A protein surface that mixes acidic, basic and nonpolar side chains poses a double problem. A binder has to cover the greasy patches, and it has to offer a partner to each polar group that it takes away from water. The target here, a DUF402 domain-containing protein from Actinomycetes, presents such a surface to a nanobody.

Target sequence: MSDRRWRPGETVVERFHRPDGSIGQIHPLRVLEDDGRVLLAWLPAGTPIVGSRLADGRLMRDAPLEQRFRIPRVPVADSWHGASTLRRIPEDEWSSVWWFFDLEGRFKNWYVNLEIPLGRTPGAVDRIDGVLDVVVERDGSWRWDDEDEAEAALEVGRLTLDQFDRLRAEGERIGALAERGAYPFDGTGTDFRPDAGWPAPELPAELSPRSGGGSAPARR

Starting nanobody: EVQLVESGGGVVQPGGSLRLSCAASGFIDSILLAYWYRQAAGIERELIASITSGGTTDYVDSVKGRFTISRDNSENTMYLQMNSLRAEDTGLYYCAALVLGVGDEIDLYWGQGTLVTVSS

Folding the sequences together gives this model.
């Protein structure tokens, strides 16, 4: 368990790592609760983030699947769009659970990002993106997401077979919780409203990419 | 590149019906949430309906019971069935889709809008 513990109202960043040691995206979060093992934090829609583009300028989702892991990536200034998220990020579980709230603040469903925890540093929680994800609906039904992408990552060596098997096992564990309506899928957090006294979190200035500089063009 | 294209707008009398379609194209891994918005002249764009990837729907009160959002995952198409139309439903209707990437970023795509006019 990390010896780092953040206080409510602080800003920390979540850093998504790649196996080659590079950093993908960086998301600033508003800390709600942290017991040193489980971070509960908020990322509102519209918040500036460090995004990622392929070195040829495309967004990851705009490239054919077989190219996403082979073309180099560059950091870009971007924004978290479309939904606000409450996030549960445990140091000892290979997943984080995101509550999605629409632009009107209504809870929609859960997105479960499968991740390999790397612990904490000052101001940051670090995770390797596991490529494989789970979507959980309000009625407890669930499905895998991005299975084809996870298989491609395995084929090109982005994930080892052991990592893939452990991530799949974590997704099955999450699915079982969803089917039983067990925490975190028991309604906890679905009525969350951000504290009006806490502003949107900000990227630390040293982490912001140069605007319009030696990176791919910003997405509009 | 992901693109959303609406169709099905037109002129209809009060009490009439229309069905809007929104076709998504490009490299689409997953659409987490799909939306319909509308914008009347001089008014801010408003969310009127949403649907999750698993089919859970929500509506604003002004359209509840009259409008139905649905989606066809096999065709990457979303629909809005509009019944019992009223003059105040006149406006430009936009679809939007929240697309999930590979643990990287979530992005919102917008269509260009389709016009619905409800008049005698």
């Amino acid at each position: 368990m990390s010896d780092r513990r953040w206080r409510p109202g602080e800003t920390v960043v979540e850093r998504f790592h790649r196996p080659d040691g590079s950093i993908g995206q960086i998301h600033p979060l508003r800390v709600l609760e942290d017991d040193g093992r489980v971070l509960l934090a908020w990322l509102p829609a519209g918040t500036p983030i460090v995004g990622s583009r392929l070195a040829d300028g495309r967004l990851m989702r705009d490239a054919p699947l077989e190219q996403r892991f082979r073309i180099p990536r560059v950091p870009v200034a971007d924004s978290w769009h479309g939904a606000s998220t409450l996030r549960r990020i445990p140091e000892d579980e290979w997943s984080s659970v995101w509550w999605f709230f629409d632009l009107e603040g209504r809870f929609k469903n859960w997105y479960v990002n499968l991740e390999i925890p790397l612990g904490r540093t000052p101001g940051a929680v670090d995770r390797i993106d596991g490529v494989l994800d789970v979507v959980v609906e309000r009625d407890g039904s669930w499905r895998w997401d991005d299975e084809d992408e996870a298989e491609a990552a395995l084929e090109v060596g982005r994930l080892t077979l052991d990592q893939f098997d452990r991530l799949r096992a974590e997704g099955e564990r999450i699915g079982a919780l969803a089917e039983r309506g067990a925490y975190p899928f028991d309604g906890t957090g679905t009525d969350f409203r951000p504290d009006a006294g806490w502003p949107a979190p900000e990227l630390p200035a040293e982490l912001s990419p140069r605007s319009g500089g030696g990176s791919a063009p910003a997405r509009r | 590149e992901v693109q959303l294209v609406e169709s099905g707008g037109g002129v209809v009398q009060p009490g009439g019906s229309l069905r809007l379609s929104c076709a998504a194209s490009g490299f689409i891994d997953s659409i987490l949430l799909a939306y319909w918005y509308r914008q009347a002249a001089g008014i801010e764009r408003e969310l009127i309906a949403s649907i999750t990837s698993g089919g859970t729907t929500d509506y604003v009160d002004s359209v509840k019971g009259r409008f139905t959002i649905s989606r066809d995952n096999s065709e990457n198409t979303m629909y809005l069935q509009m019944n019992s139309l009223r003059a105040e439903d006149t406006g430009l209707y936009y679809c939007a889709a929240l697309v999930l990437g590979v643990g990287d970023e979530i992005d919102l795509y917008w269509g260009q809008g389709t016009l619905v006019t409800v008049s005698s």

Residues are numbered sequentially along each chain, without an antibody numbering scheme. All structures and changes in binding come from a computer model, and none is measured.

In the starting complex, the binder's CDR2 loop makes polar contacts with the target's Lys108, Glu137, Arg138 and Arg143. CDR1 touches target Asp62 and Phe100, while CDR3 reaches target Arg61, Trp80 and Tyr111. Each round makes one mutation in the incumbent, the best design so far, and is judged against it.

Round 1 tries D107G in CDR3, which is predicted to be deleterious. The binder's Asp107 forms a salt bridge with target Arg219. Glycine removes the charge and loosens the backbone, and either could be costly, though the variant cannot be placed reliably enough to tell.

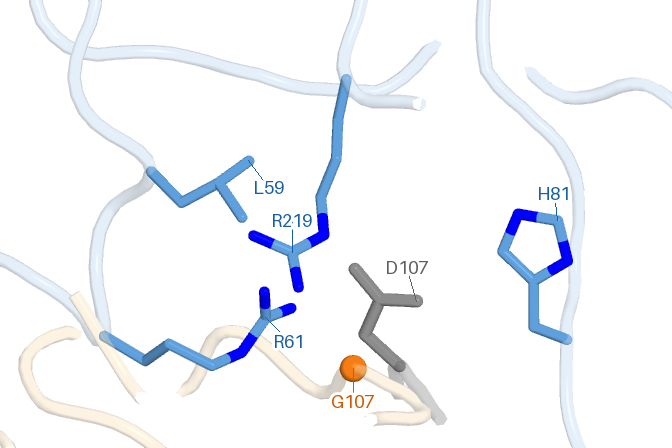
D107G laid onto the earlier pose near target His81 and Arg219, with the old side chain gray, the new one orange and target residues blue. Dashes in these pictures mark polar contacts in a single prediction; the discussion ignores those that don't recur across predictions.

Round 2, G54K in CDR2, is disfavored by the calculation. The backbone of binder Gly54 hydrogen-bonds to target Glu137. A lysine might seem a natural partner for that acid, but no dependable structure shows such a pair. Possibly the loop sits too close to accept a long side chain.

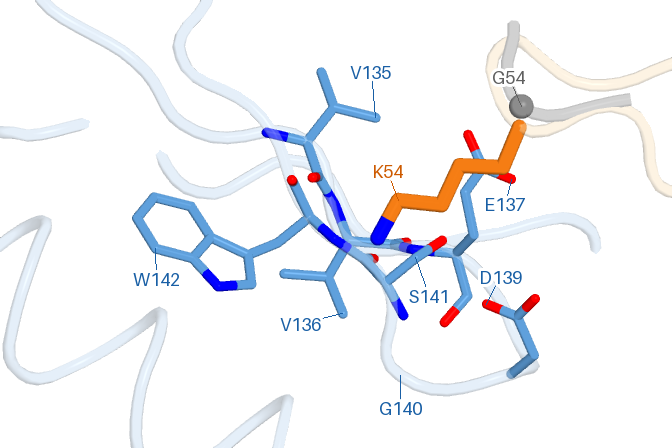
G54K laid onto the earlier pose, beside target Glu137, Asp139 and Ser141.

In round 3, D107S is expected to give a weaker binder. Its pose is uncertain, but serine cannot keep the salt bridge to target Arg219. Since serine lacks glycine's unusual flexibility, the missing carboxylate is the simplest explanation for both results at this position.

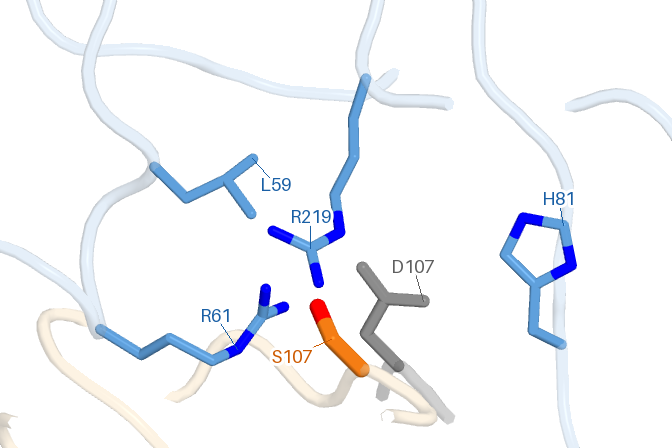
D107S superimposed on the earlier pose, with target Arg61, His81 and Arg219.

Round 4 introduces D104L in CDR3 and is computed to be unfavorable. The binder's Asp104 lies near target Asp129, so removing its charge should relieve a repulsion. That contact does not explain the result, and the leucine variant has no trustworthy pose to consult. The starting design remains the incumbent.

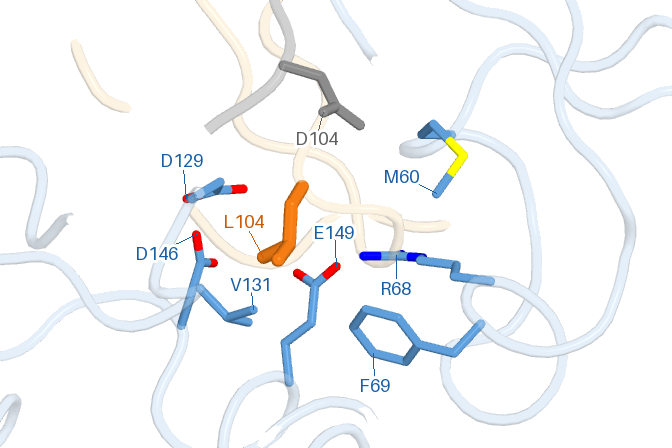
D104L laid onto the earlier pose, among target Met60, Phe69 and Asp129.

Round 5, I106S in CDR3, is predicted to be strongly beneficial. The binder's Ile106 rests against target Trp80. Serine keeps that contact and adds hydrogen bonds to the backbone of target His81, including a pairing of the two main chains. The smaller residue probably lets the loop settle closer. Elsewhere, binder Leu32 and Leu100 gain packing against target Val135 and Trp80, respectively. Binder Asp29 escapes the like charges of target Asp146 and Glu149, although binder Ser30 loses its hydrogen bond to target Asp145. I106S is carried forward.

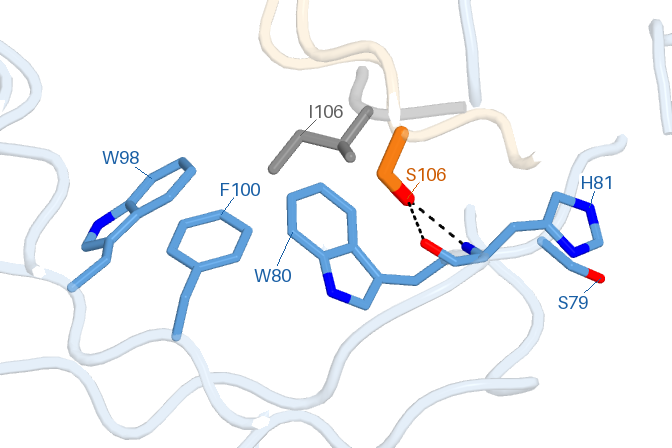
I106S beside target Ser79, Trp80 and His81.

The calculation strongly disfavors D58M, the CDR2 mutation of round 6. The binder's Asp58 forms salt bridges with target Lys108 and Arg138, and uncharged methionine can replace neither. The model finds no convincing placement for the variant, but leaving these cations without their partner is a likely cause.

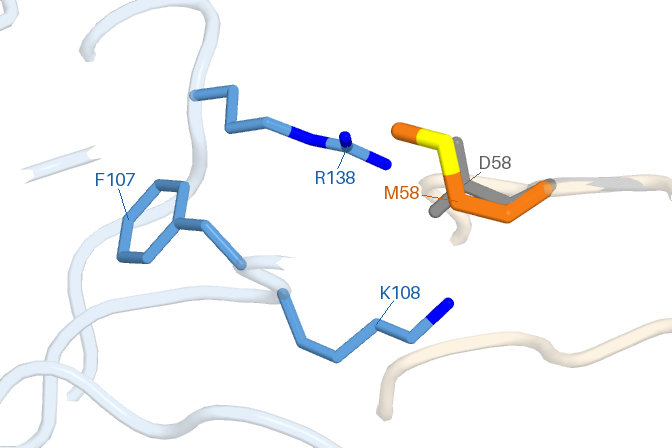
D58M overlaid on the earlier pose, near target Lys108 and Arg138.

Round 7 makes G103D in CDR3, and the variant is expected to be a stronger binder. The binder's Gly103 offers only a backbone hydrogen bond to target Gln25. Aspartate retains it, lies against target Met60 and forms salt bridges with target Arg18 and Arg73, so the gain plausibly comes from matching these basic side chains. Binder Leu32 also picks up target Tyr111, and binder Val102 picks up target Phe69. G103D joins I106S in the incumbent.

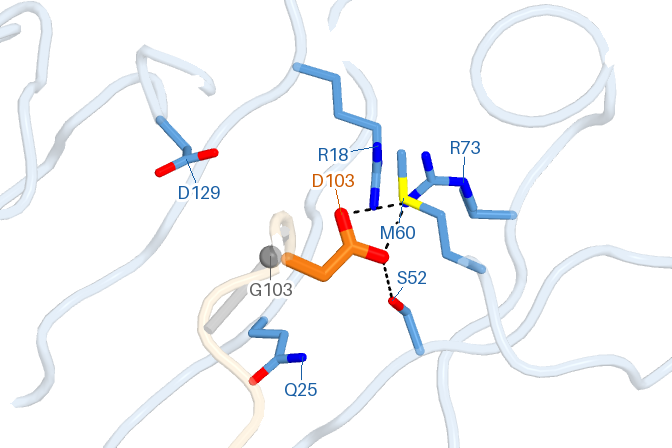
G103D with target Arg18, Gln25, Met60 and Arg73.

Round 8, D29E in CDR1, is predicted to be deleterious. In the incumbent, Asp29 has no persistent partner on the target. The glutamate variant keeps the charge and gains a hydrogen bond from its backbone to target Arg143. The contacts do not account for the loss, a reminder that an added bond need not improve a design.

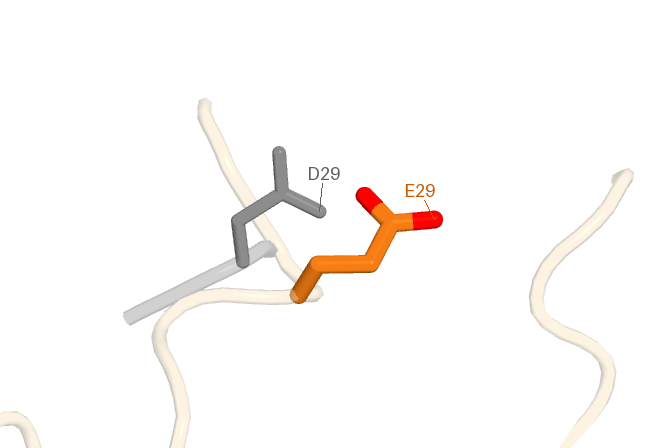
D29E, with no target residue near enough to be drawn.

In round 9, V102Y in CDR3 is computed to be highly unfavorable. The binder's Val102 nestles among target Met60, Phe69 and Glu149. Tyrosine is much larger and probably overfills a space suited to a compact side chain, though there is no reliable structure to confirm a clash.

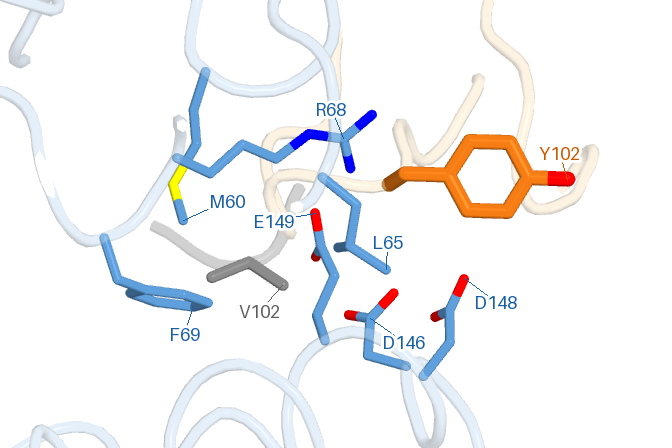
V102Y laid onto the earlier pose, among target Met60, Phe69 and Glu149.

Round 10 tests E105P in CDR3, which is favored by the calculation. The binder's Glu105 forms a salt bridge with target Arg61. Proline gives that up, but hydrogen-bonds to the same arginine through its backbone and sets its ring against target Ile49. The ring may also hold the loop in a useful shape. Neighboring Asp104 leaves the like charge of target Asp129, while losing contacts with target Trp98 and Asn113. Binder Thr56 gains a hydrogen bond to target Glu137, and binder Leu98 and Asp103 gain packing with target Ala83 and Arg73, respectively. E105P is kept.

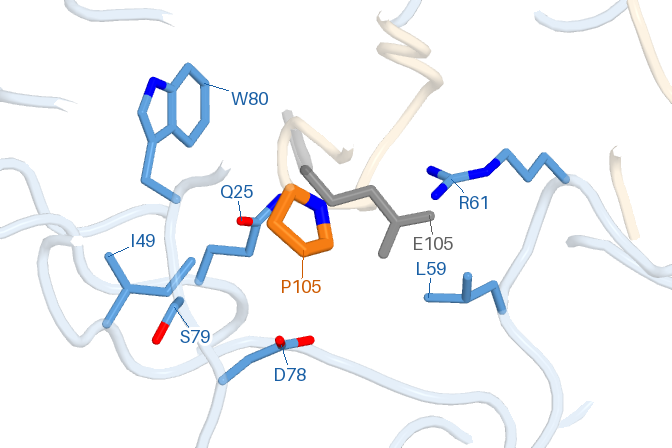
E105P near target Ile49, Arg61 and Asp78.

Round 11, L98V in CDR3, is predicted to be neutral. The binder's Leu98 touches target Gly82, Ala83 and Phe100, whereas the shorter valine reaches only Gly82. The loop also loses hydrogen bonds from Asp104 to target Gln25 and from Ser106 to target Trp80, and binder Leu108 replaces Asp107 against target His81. These losses appear tolerable, but the incumbent keeps leucine.

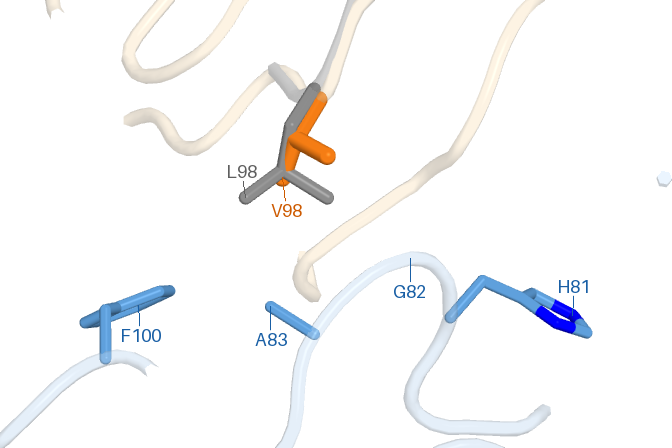
L98V beside target Gly82, Ala83 and Phe100.

In round 12, the calculation is indifferent to F27S in CDR1. The binder's Phe27 leans on target Asp62. Serine hydrogen-bonds to that acid and touches target Arg61, while binder Leu100 loses contact with target Trp98. A polar contact seems to serve about as well as a ring on this charged patch, and the mutation is not adopted.

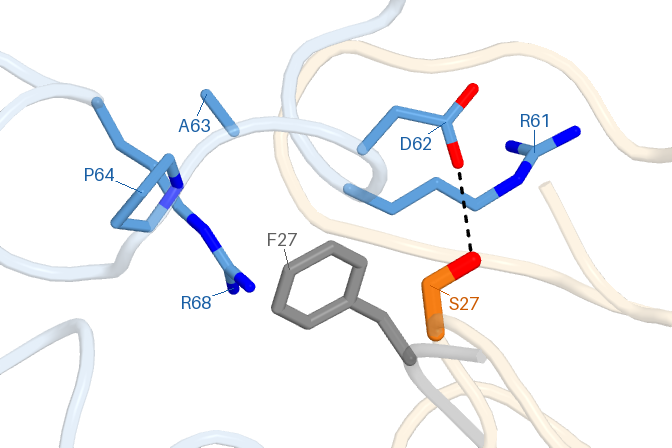
F27S with target Arg61, Asp62 and Pro64.

Round 13 makes S50L in CDR2, which is expected to give a much weaker binder. The binder's Ser50 hydrogen-bonds to target Lys108. Leucine has no hydroxyl and may crowd a lysine already surrounded by binder Leu33, Thr52 and Asp58. This is inferred from the incumbent, since the variant's position on the target is unresolved.

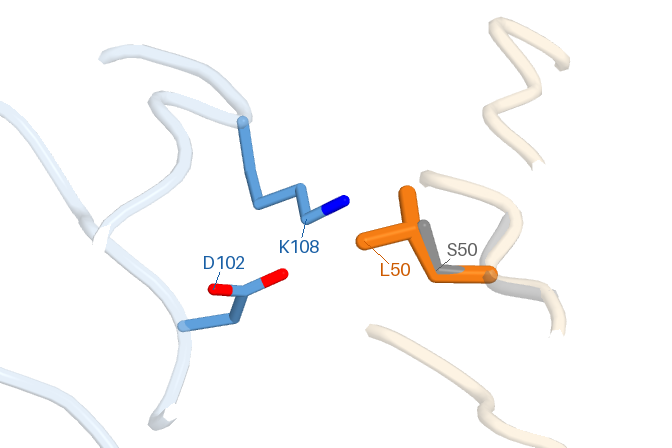
S50L superimposed on the earlier pose, near target Asp102 and Lys108.

Round 14, G54T in CDR2, is computed to be unfavorable. Threonine presses against target Glu137 where glycine makes a backbone hydrogen bond, and binder Thr56 loses its own bond to that glutamate. Binder Tyr35 and Thr52 also lose packing with target Asp102 and Asn109, respectively. Together with G54K, this suggests that the turn needs glycine's small size or backbone freedom.

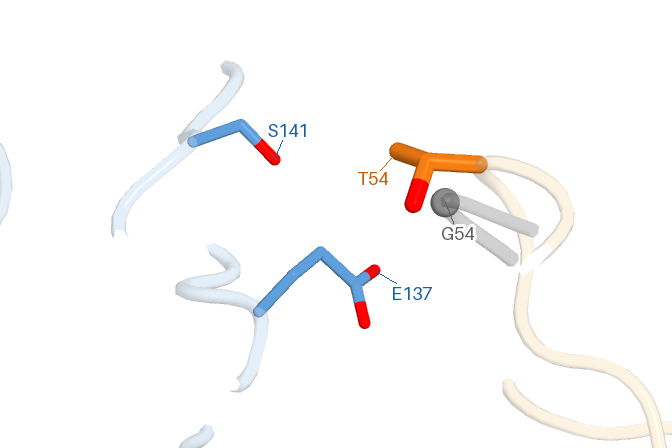
G54T beside target Glu137 and Ser141.

In round 15, D103K in CDR3 is predicted to be severely deleterious. In the incumbent, Asp103 contacts target Gln25 and Met60 and pairs with Arg73, although it also lies near the target's Asp129. The lysine variant yields no credible pose. Reversing the charge presumably turns attraction to Arg73 into repulsion, which the nearby acid does not offset.

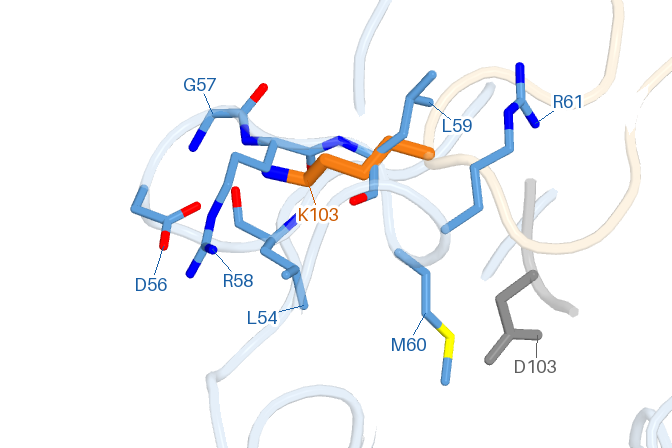
D103K laid onto the earlier pose, near target Arg58, Met60 and Arg61.

Round 16 introduces S30E in CDR1 and leaves predicted binding about the same. The binder's Ser30 has no lasting target contact. Glutamate forms a salt bridge with target Arg68 but also approaches target Asp146 and Glu149, so attraction and repulsion may cancel. Binder Trp110 gains a contact with target Arg220, to no evident net benefit, and serine stays.

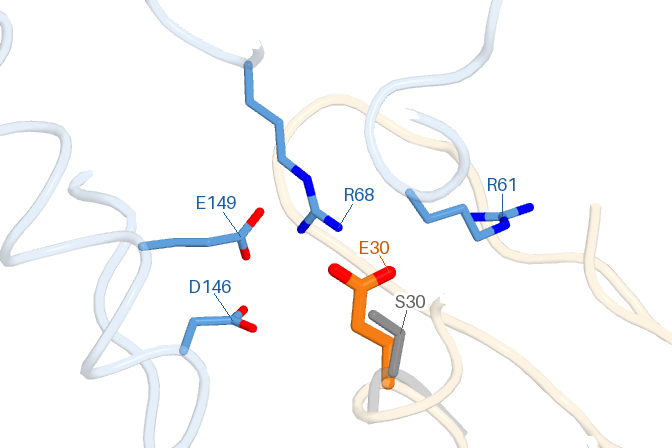
S30E among target Arg68, Asp146 and Glu149.

The best design overall is I106S/G103D/E105P, with all its mutations in CDR3, and it is expected to be a much stronger binder than the start. Its interface is modelled with confidence.

Final sequence: EVQLVESGGGVVQPGGSLRLSCAASGFIDSILLAYWYRQAAGIERELIASITSGGTTDYVDSVKGRFTISRDNSENTMYLQMNSLRAEDTGLYYCAALVLGVDDPSDLYWGQGTLVTVSS

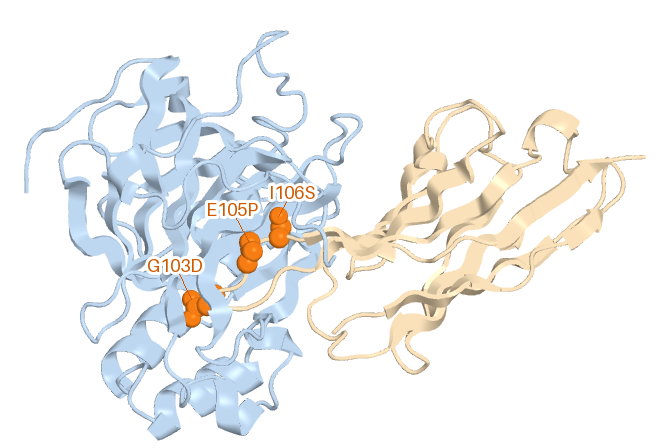
The whole final complex, with the target pale blue, the binder pale orange and the side chains that differ from the start as orange spheres.

Against this target, the predictions favor a CDR3 that fits closely and puts its backbone to work. They prefer compact, nonpolar Val102 against target Met60 and Phe69, an acid at 103 facing target Arg73, proline at 105 against target Ile49, and small, polar Ser106 along target Trp80 and His81. Binder Asp104, which ends up paired with target Arg61, is preferred to leucine, and Asp107 to glycine or serine, although its salt bridge is absent from the final model. Binder Leu32 and Leu100 cover the aromatic patch around target Phe100 and Tyr111, but neither is tested by mutation.

In CDR2, the predictions favor keeping the polar network intact: Ser50 for target Lys108, Asp58 for target Lys108 and Arg138, and Gly54 beside target Glu137. Binder positions 27, 30 and 98 tolerate the replacements tried, whereas lengthening Asp29 is disfavored. The changes most to avoid, by these calculations, are added bulk at 50 or 102, loss of the acid at 58, and a positive charge at 103.